The target, an HTH lysR-type domain-containing protein from Alphaproteobacteria, poses a problem of mixed chemistry. The site combines helices, short strands and loops, with arginines and glutamates lying among small polar and hydrophobic residues. A binder has to accommodate these charges and replace the hydrogen bonds to water that it displaces.

Target sequence: MLLMKRPIDWDDQRAFLAVLEEGSLSAAARRMGVAQPTMRARIEALERALDTTLFTRSVRGLVPTEQARALGDAARAMARASEAFVRSIGPAG

Starting binder, an antibody Fv: VH: EVQLVQSGGGLVQPGRSLRLSCTASGFTFSDSAISWVRQAPGKGLEWVGFIRNKEDSYTTEYAASVKGRFTISRDDSKSIAYLQMNSLKTEDTAVYYCTRGAYTNGYWGQGTLVTVSS VL: DVVMTQSPLSLPVTPGEPASISCRSSQSLLDSNGNIMVDWYLQKPGQSPQLLIYLASERASGVPDRFSGSGSGTDFTLKISRVEAEDVGVYYCMQSRPGYTATFGPGTKVDIK

The two are predicted to dock like this:
Amino acid sequence: MLLMKRPIDWDDQRAFLAVLEEGSLSAAARRMGVAQPTMRARIEALERALDTTLFTRSVRGLVPTEQARALGDAARAMARASEAFVRSIGPAG
Amino acid sequence: EVQLVQSGGGLVQPGRSLRLSCTASGFTFSDSAISWVRQAPGKGLEWVGFIRNKEDSYTTEYAASVKGRFTISRDDSKSIAYLQMNSLKTEDTAVYYCTRGAYTNGYWGQGTLVTVSS
Amino acid sequence: DVVMTQSPLSLPVTPGEPASISCRSSQSLLDSNGNIMVDWYLQKPGQSPQLLIYLASERASGVPDRFSGSGSGTDFTLKISRVEAEDVGVYYCMQSRPGYTATFGPGTKVDIK
């Protein structure tokens, strides 16, 4: 799968992590405080930007593809780095 | 707290019918597919079937051993899944579990014993 | 249907030692999305089953890291690095490959020696 160099919205990445962890668009939407159609649009935008399918259906709800699992690892690493950065500039740093 | 509370089991004669219920709380039921799994006494787990959520048009699938005899349905307004069991056979004797699966976790009901015997 | 087998069917263990359970499928479980839809469940005595591992190798929420899953194609393994007394029960593998009826293995009873 070729990786496309397109702008990726940070909100789309956060939406992706919510779906990855919750296993449904509706549950992820509630977690993020948005409507389910908004959540779907964010996931679809990310899929277009990456030119790949991220989720498929199963008896267990939405299941990530192999590409989505790899993206999830990277997104969690970015989230941890972002949290560490914010903590480093807090009181007495 | 996620809970799946089951009811409707009991003793029934071969050829008769029984309906099991699985009542959900602590999560939005309409987001989830619901599966039924059974376990004959002293035996292993056997998948019975499942029903998808509204987003996936409530489609159902069944194991060959029960297809045509069992029907899975749901009422999202009451947060209840049902297993309708018709033409029961002695080999249907089992503890029946309902289970809700999300990609990274799973929750199971407490199980309901169905005994099919003369 | 996809037939799942497990080995051994009975596994006596000593607390603190490692344990390993094998599961094999009658056909490949690698699907067209790159997923291997294999789960491992533990049913402790008198309890409902609980999910341990999904997608062959991923630990479910709240599962201790002494549990690990691996495998590909038709061969899958659950490992417990250091068995604890609370780990006794029956372990089941299950496949849920899209397009196939979900099936369980026969179970492996893990018990203290």

Binder residues are marked HC (heavy chain) or LC (light chain) and numbered sequentially along each chain; unmarked residues are the target's. All structures and binding outcomes here are computed, and none is measured. Each variant is built on, and compared with, the best design so far, called the template. The first template has no reliable docking position.

Q: What is the predicted verdict on HC G101M?

A: Beneficial. The model now settles on a complex, with this CDR-H3 methionine lying against R60. Its flexible, nonpolar side chain plausibly supplies a surface for the arginine that glycine cannot. The edit is kept.

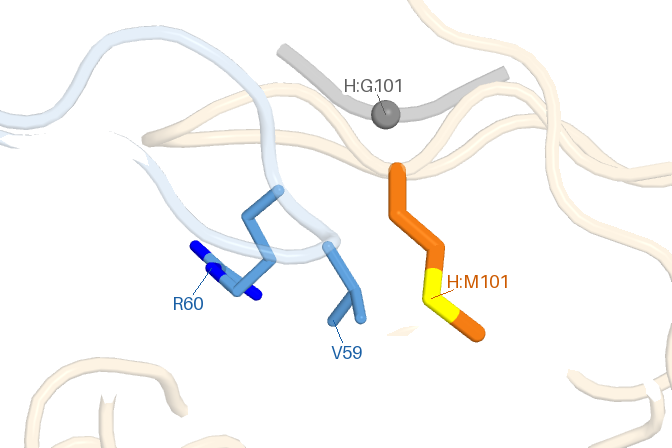
HC G101M near V59 and R60, with the old binder laid onto the new pose; in close-ups the old side chain is gray, the new one orange and target residues blue. Here and below, any dashes link polar atoms that lie close in one sampled model; some don't hold up in repeat predictions, and the text doesn't count them.

Q: If HC S35Y and LC G34A go in, is the modelled complex more or less stable?

A: Much less stable, with no dependable pose. In the template, HC S35 grazes V59, and LC G34 grazes E66 and R69. Larger residues may crowd these spots, but neither edit is tested alone.

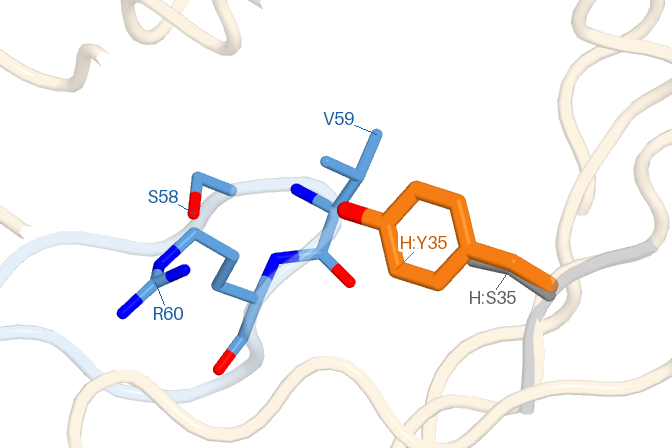
HC S35Y near S58, V59 and R60, with the variant laid onto the earlier pose.

Q: Is the variant with HC N53T, HC T104D and LC S96G a predicted gain or loss for binding?

A: Seemingly a loss, and its placement becomes uncertain. Originally HC N53 brushes S24, HC T104 brushes R60, and LC S96 brushes S58 through R60. Such faint contacts do not explain the result.

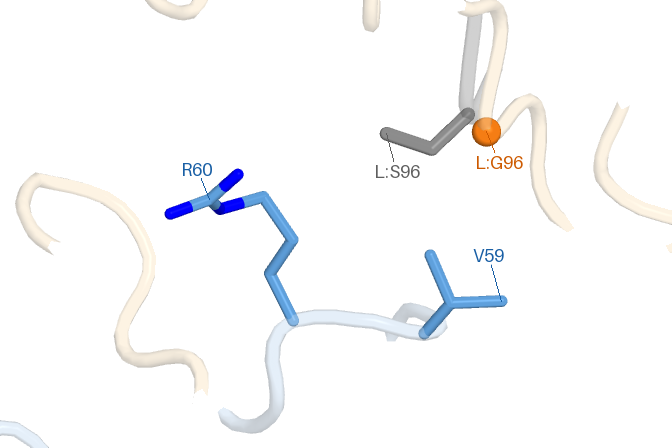
LC S96G near V59 and R60.

Q: Do HC E55S, LC D39E and LC A102I leave predicted binding better or worse?

A: Far worse; no convincing complex forms. In the template, HC E55 hydrogen-bonds to L25, S26 and R40, LC D39 forms a salt bridge with R60, and LC A102 lies lightly against V59. Removing one carboxylate and extending another's reach could disturb both polar anchors.

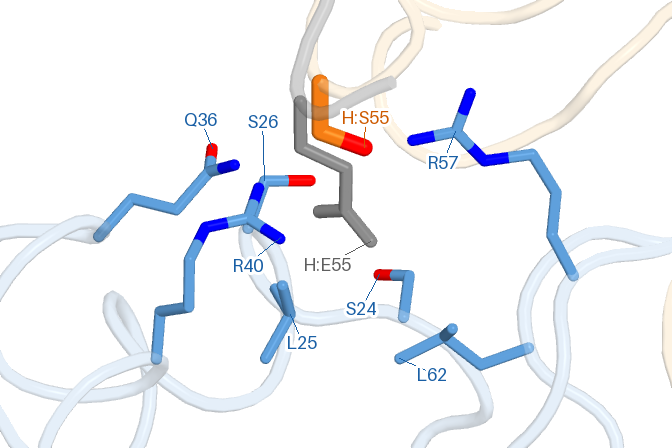
HC E55S near S24, L25, S26, Q36, R40 and R57.

Q: How do HC S32F and HC A102R rate for predicted binding?

A: Beneficial, most likely. HC R102 retains the alanine's backbone bond to R60, adds another, meets G23, and hydrogen-bonds to the backbone of L20 and E21. Arginine suits the exposed carbonyls at a helix end, which may explain the gain. HC F32 just reaches E22 and G23, where serine had no lasting contact. Both edits join the template.

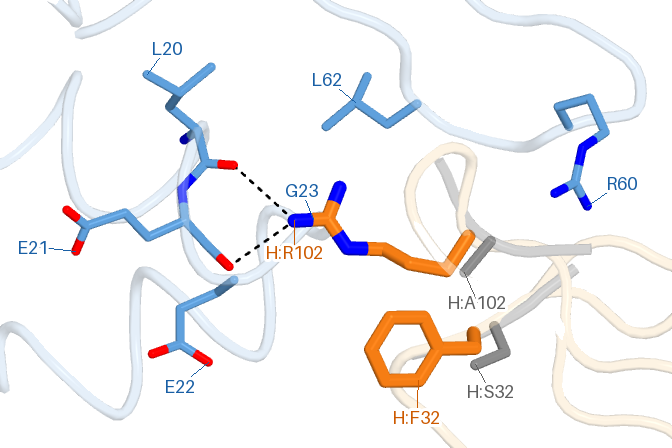
HC A102R and HC S32F near L20, E21, E22, G23 and R60.

Q: How would you characterise the computed outcome of HC F50Y, HC E55P and LC L55T?

A: Severely impaired binding, without a settled pose. The template rests HC F50 on V59 and LC L55 on R69, while HC E55 adds a salt bridge with R57 to its hydrogen bonds. Proline cannot replace that carboxylate, although the other, more polar substitutions may also contribute.

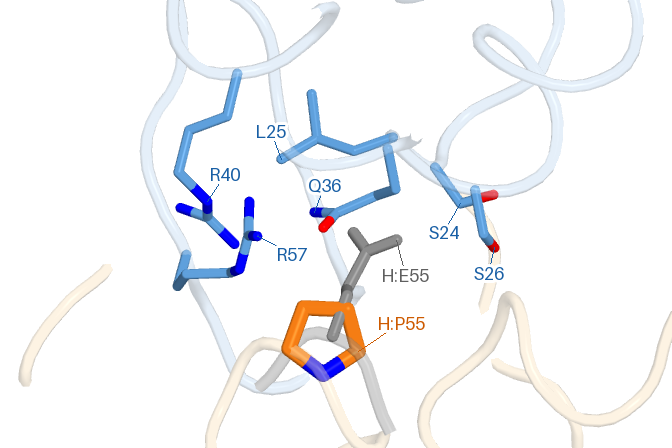
HC E55P near S24, L25, S26, R40 and R57, with the variant laid onto the earlier pose.

Q: What is the predicted verdict on HC Y103W?

A: Detrimental. Tryptophan keeps the tyrosine's contacts with V63 and P64 and reaches L20 and R69. However, its backbone bond to R60 disappears, and LC M94 leaves R60. In this template, the larger ring seems to cost the loop its alignment.

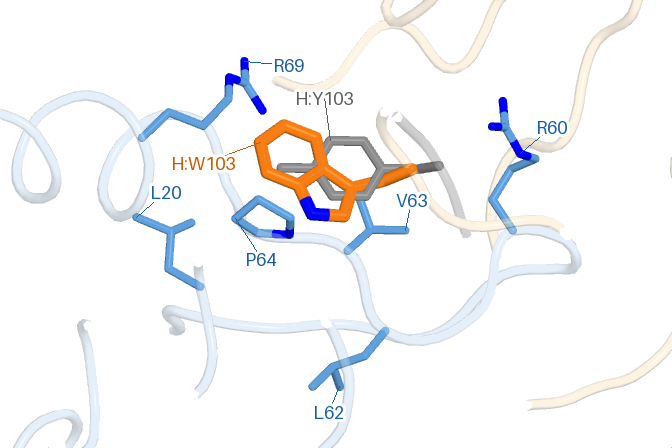
HC Y103W near L20, R60, V63, P64 and R69.

Q: With HC D31W and LC M37Y, is the modelled complex more or less stable?

A: Less stable. HC W31 covers S26, A27 and R30 but forfeits the aspartate's hydrogen bonds to S24 and S26 and its salt bridge with R30. LC Y37 bonds to T56, abandoning the methionine's contacts with R60 and V63. HC M101 also leaves R60, and new packing elsewhere apparently fails to compensate.

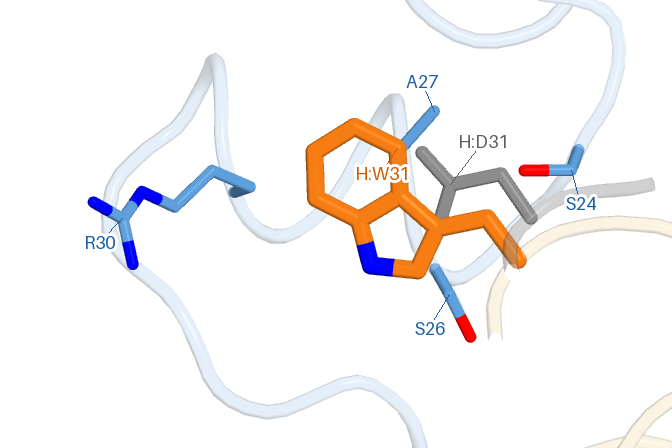
HC D31W near S24, S26, A27 and R30.

Q: Is HC T104Y a gain or a loss for predicted binding?

A: Seemingly a loss. Threonine has no steady partner here, and tyrosine only skims E21 and E22. Meanwhile, the bonds from HC D31 to S24 and HC R102 to E21 vanish, suggesting that the ring unsettles nearby contacts for little return.

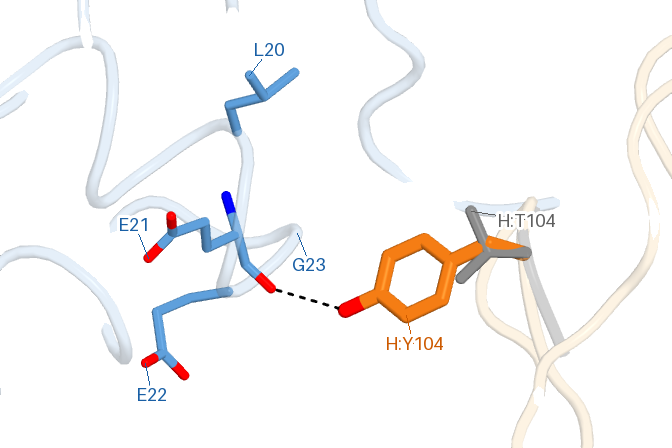
HC T104Y near L20, E21, E22 and G23.

Q: Do HC E55D, HC N105D and LC R97G make predicted binding better or worse?

A: Better. The shorter HC D55 keeps the bonds to L25, S26 and R40 and adds Q36, while giving up the salt bridge with R57. HC position 105 retains its backbone bond to R60, and LC position 97 stays out of steady contact. A more negative binder may suit this arginine-rich site, but no edit is isolated. All three carry forward.

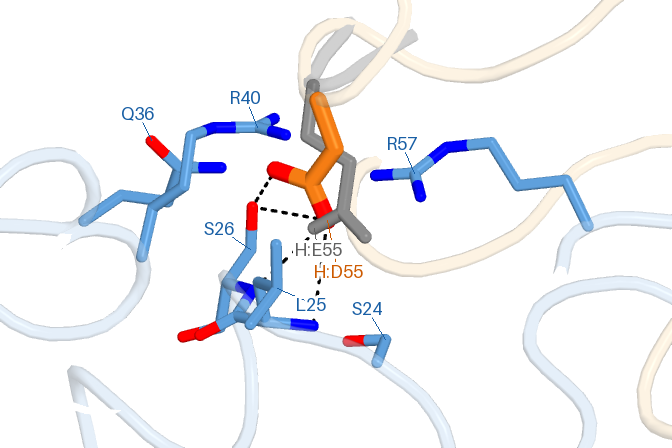
HC E55D near L25, S26, Q36, R40 and R57.

Q: How does LC L55Y rate for predicted binding?

A: Harmful, most likely. Tyrosine keeps the leucine's contact with R69, adds V63 and bonds to the P64 backbone. Yet HC Y103, while gaining a bond to L20, loses its backbone bond to R60, and HC R102 releases E22. The added bulk may displace CDR-H3.

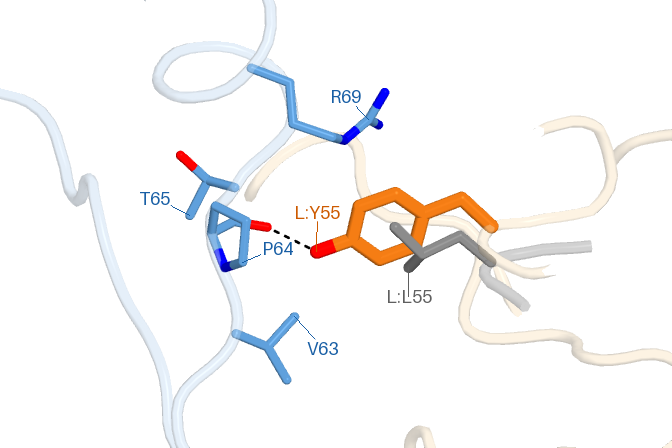
LC L55Y near V63, P64, T65 and R69.

Q: What is the computed outcome of HC R102T with HC Y103P?

A: Greatly impaired binding. Threonine retains a backbone bond to R60 but loses the arginine's bonds to E21 and E22. Proline still touches V63 and P64, but the backbone pairing with R60 is gone, perhaps because proline has no amide hydrogen. LC M37 and LC M94 also lose R60.

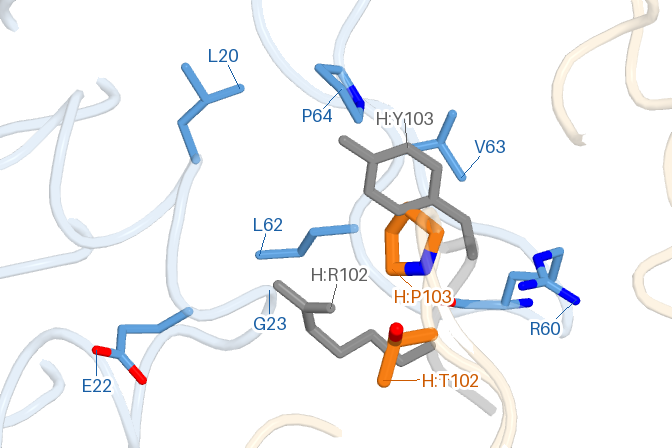
HC Y103P and HC R102T near E22, G23, R60, V63 and P64.

Q: What is the predicted verdict on HC D55S?

A: Detrimental. Serine merely touches Q36, and the aspartate's bonds to L25, S26, Q36 and R40 all disappear. This single edit suggests that a short hydroxyl cannot stand in for a carboxylate at this helix start.

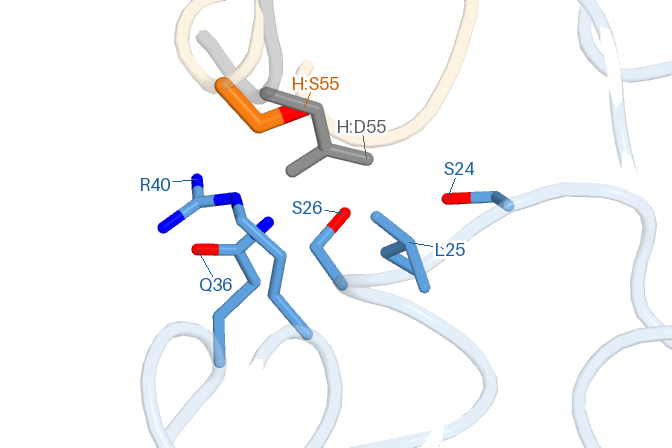
HC D55S near L25, S26, Q36 and R40.

Q: With HC Y103W, HC T104Y and HC G106S, is the modelled complex more or less stable?

A: More stable. HC W103 again spans L20, V63, P64 and R69, but now preserves the backbone pairing with R60 and bonds to the L20 backbone. HC Y104 lies against E21 and bonds to its backbone, which HC R102 relinquishes. HC S106, like the glycine, has no steady contact. Each aromatic edit fared worse alone in an earlier template, so their pairing, the serine or the intervening edits may make the difference. All three are kept.

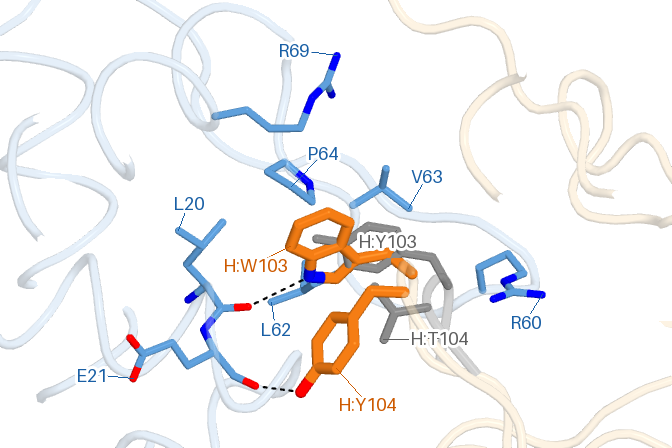
HC Y103W and HC T104Y near L20, E21, R60, V63, P64 and R69.

Q: Is HC R102F a predicted gain or loss for binding?

A: Seemingly a loss. Phenylalanine meets G23 and keeps the backbone bond to R60, but cannot reproduce the arginine's bond to E22. HC D31 and HC N53 also lose their bonds to S26, and HC W103 its bond to L20. The guanidinium group probably helps position its neighbours.

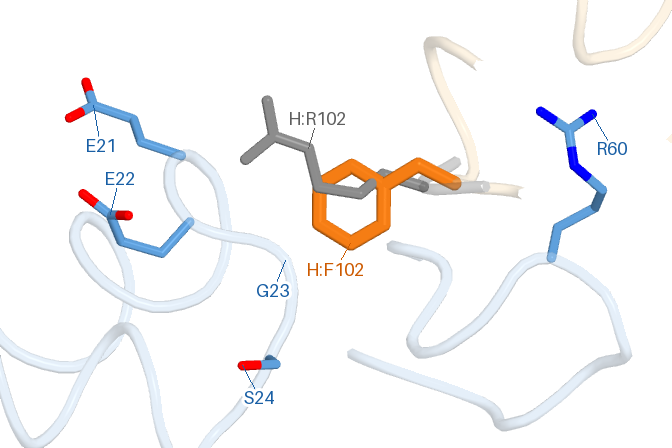
HC R102F near E21, E22, G23, S24 and R60.

Q: Do HC M101Y, LC N33K and LC D39Y leave predicted binding better or worse?

A: Far worse, and the model cannot place the binder reliably. In the template, HC M101 and LC D39 both engage R60, and LC N33 touches T65. Two rings could crowd R60 while removing its charge partner, though the lysine may share the blame.

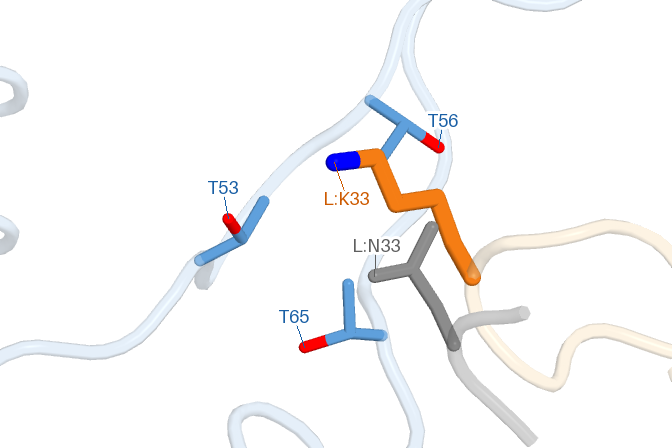
LC N33K near T53, T56 and T65.

The best design overall carries HC S32F, E55D, G101M, A102R, Y103W, T104Y, N105D and G106S, plus LC R97G. Its predicted binding is far better than the starting design's, and its interface is modelled with confidence.

Final sequence: VH: EVQLVQSGGGLVQPGRSLRLSCTASGFTFSDFAISWVRQAPGKGLEWVGFIRNKDDSYTTEYAASVKGRFTISRDDSKSIAYLQMNSLKTEDTAVYYCTRMRWYDSYWGQGTLVTVSS VL: DVVMTQSPLSLPVTPGEPASISCRSSQSLLDSNGNIMVDWYLQKPGQSPQLLIYLASERASGVPDRFSGSGSGTDFTLKISRVEAEDVGVYYCMQSGPGYTATFGPGTKVDIK

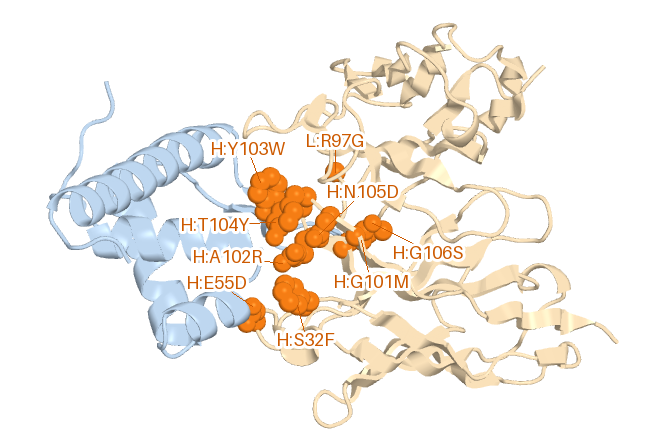
The whole final complex, with the target pale blue, the binder pale orange and side chains that differ from the start as orange spheres.

The predictions favor a binder that surrounds R60, with methionine at HC 101, aspartate at LC 39, tyrosine at LC 41 and backbone bonds from HC 102, 103 and 105. They favor aspartates at HC 31 and HC 55 for the S26 region, and arginine at HC 102 for the backbone around E22. HC W47 and HC F50 give V59 nonpolar cover. Tryptophan at HC 103 and tyrosine at HC 104 suit the L20, E21 and P64 surface, but are favored only together, in the setting that includes HC S106.

The predictions argue against removing the carboxylates, replacing HC R102, placing proline at HC 55 or HC 103, or adding bulk that breaks the backbone pairing with R60, although several of these edits appear only in combination.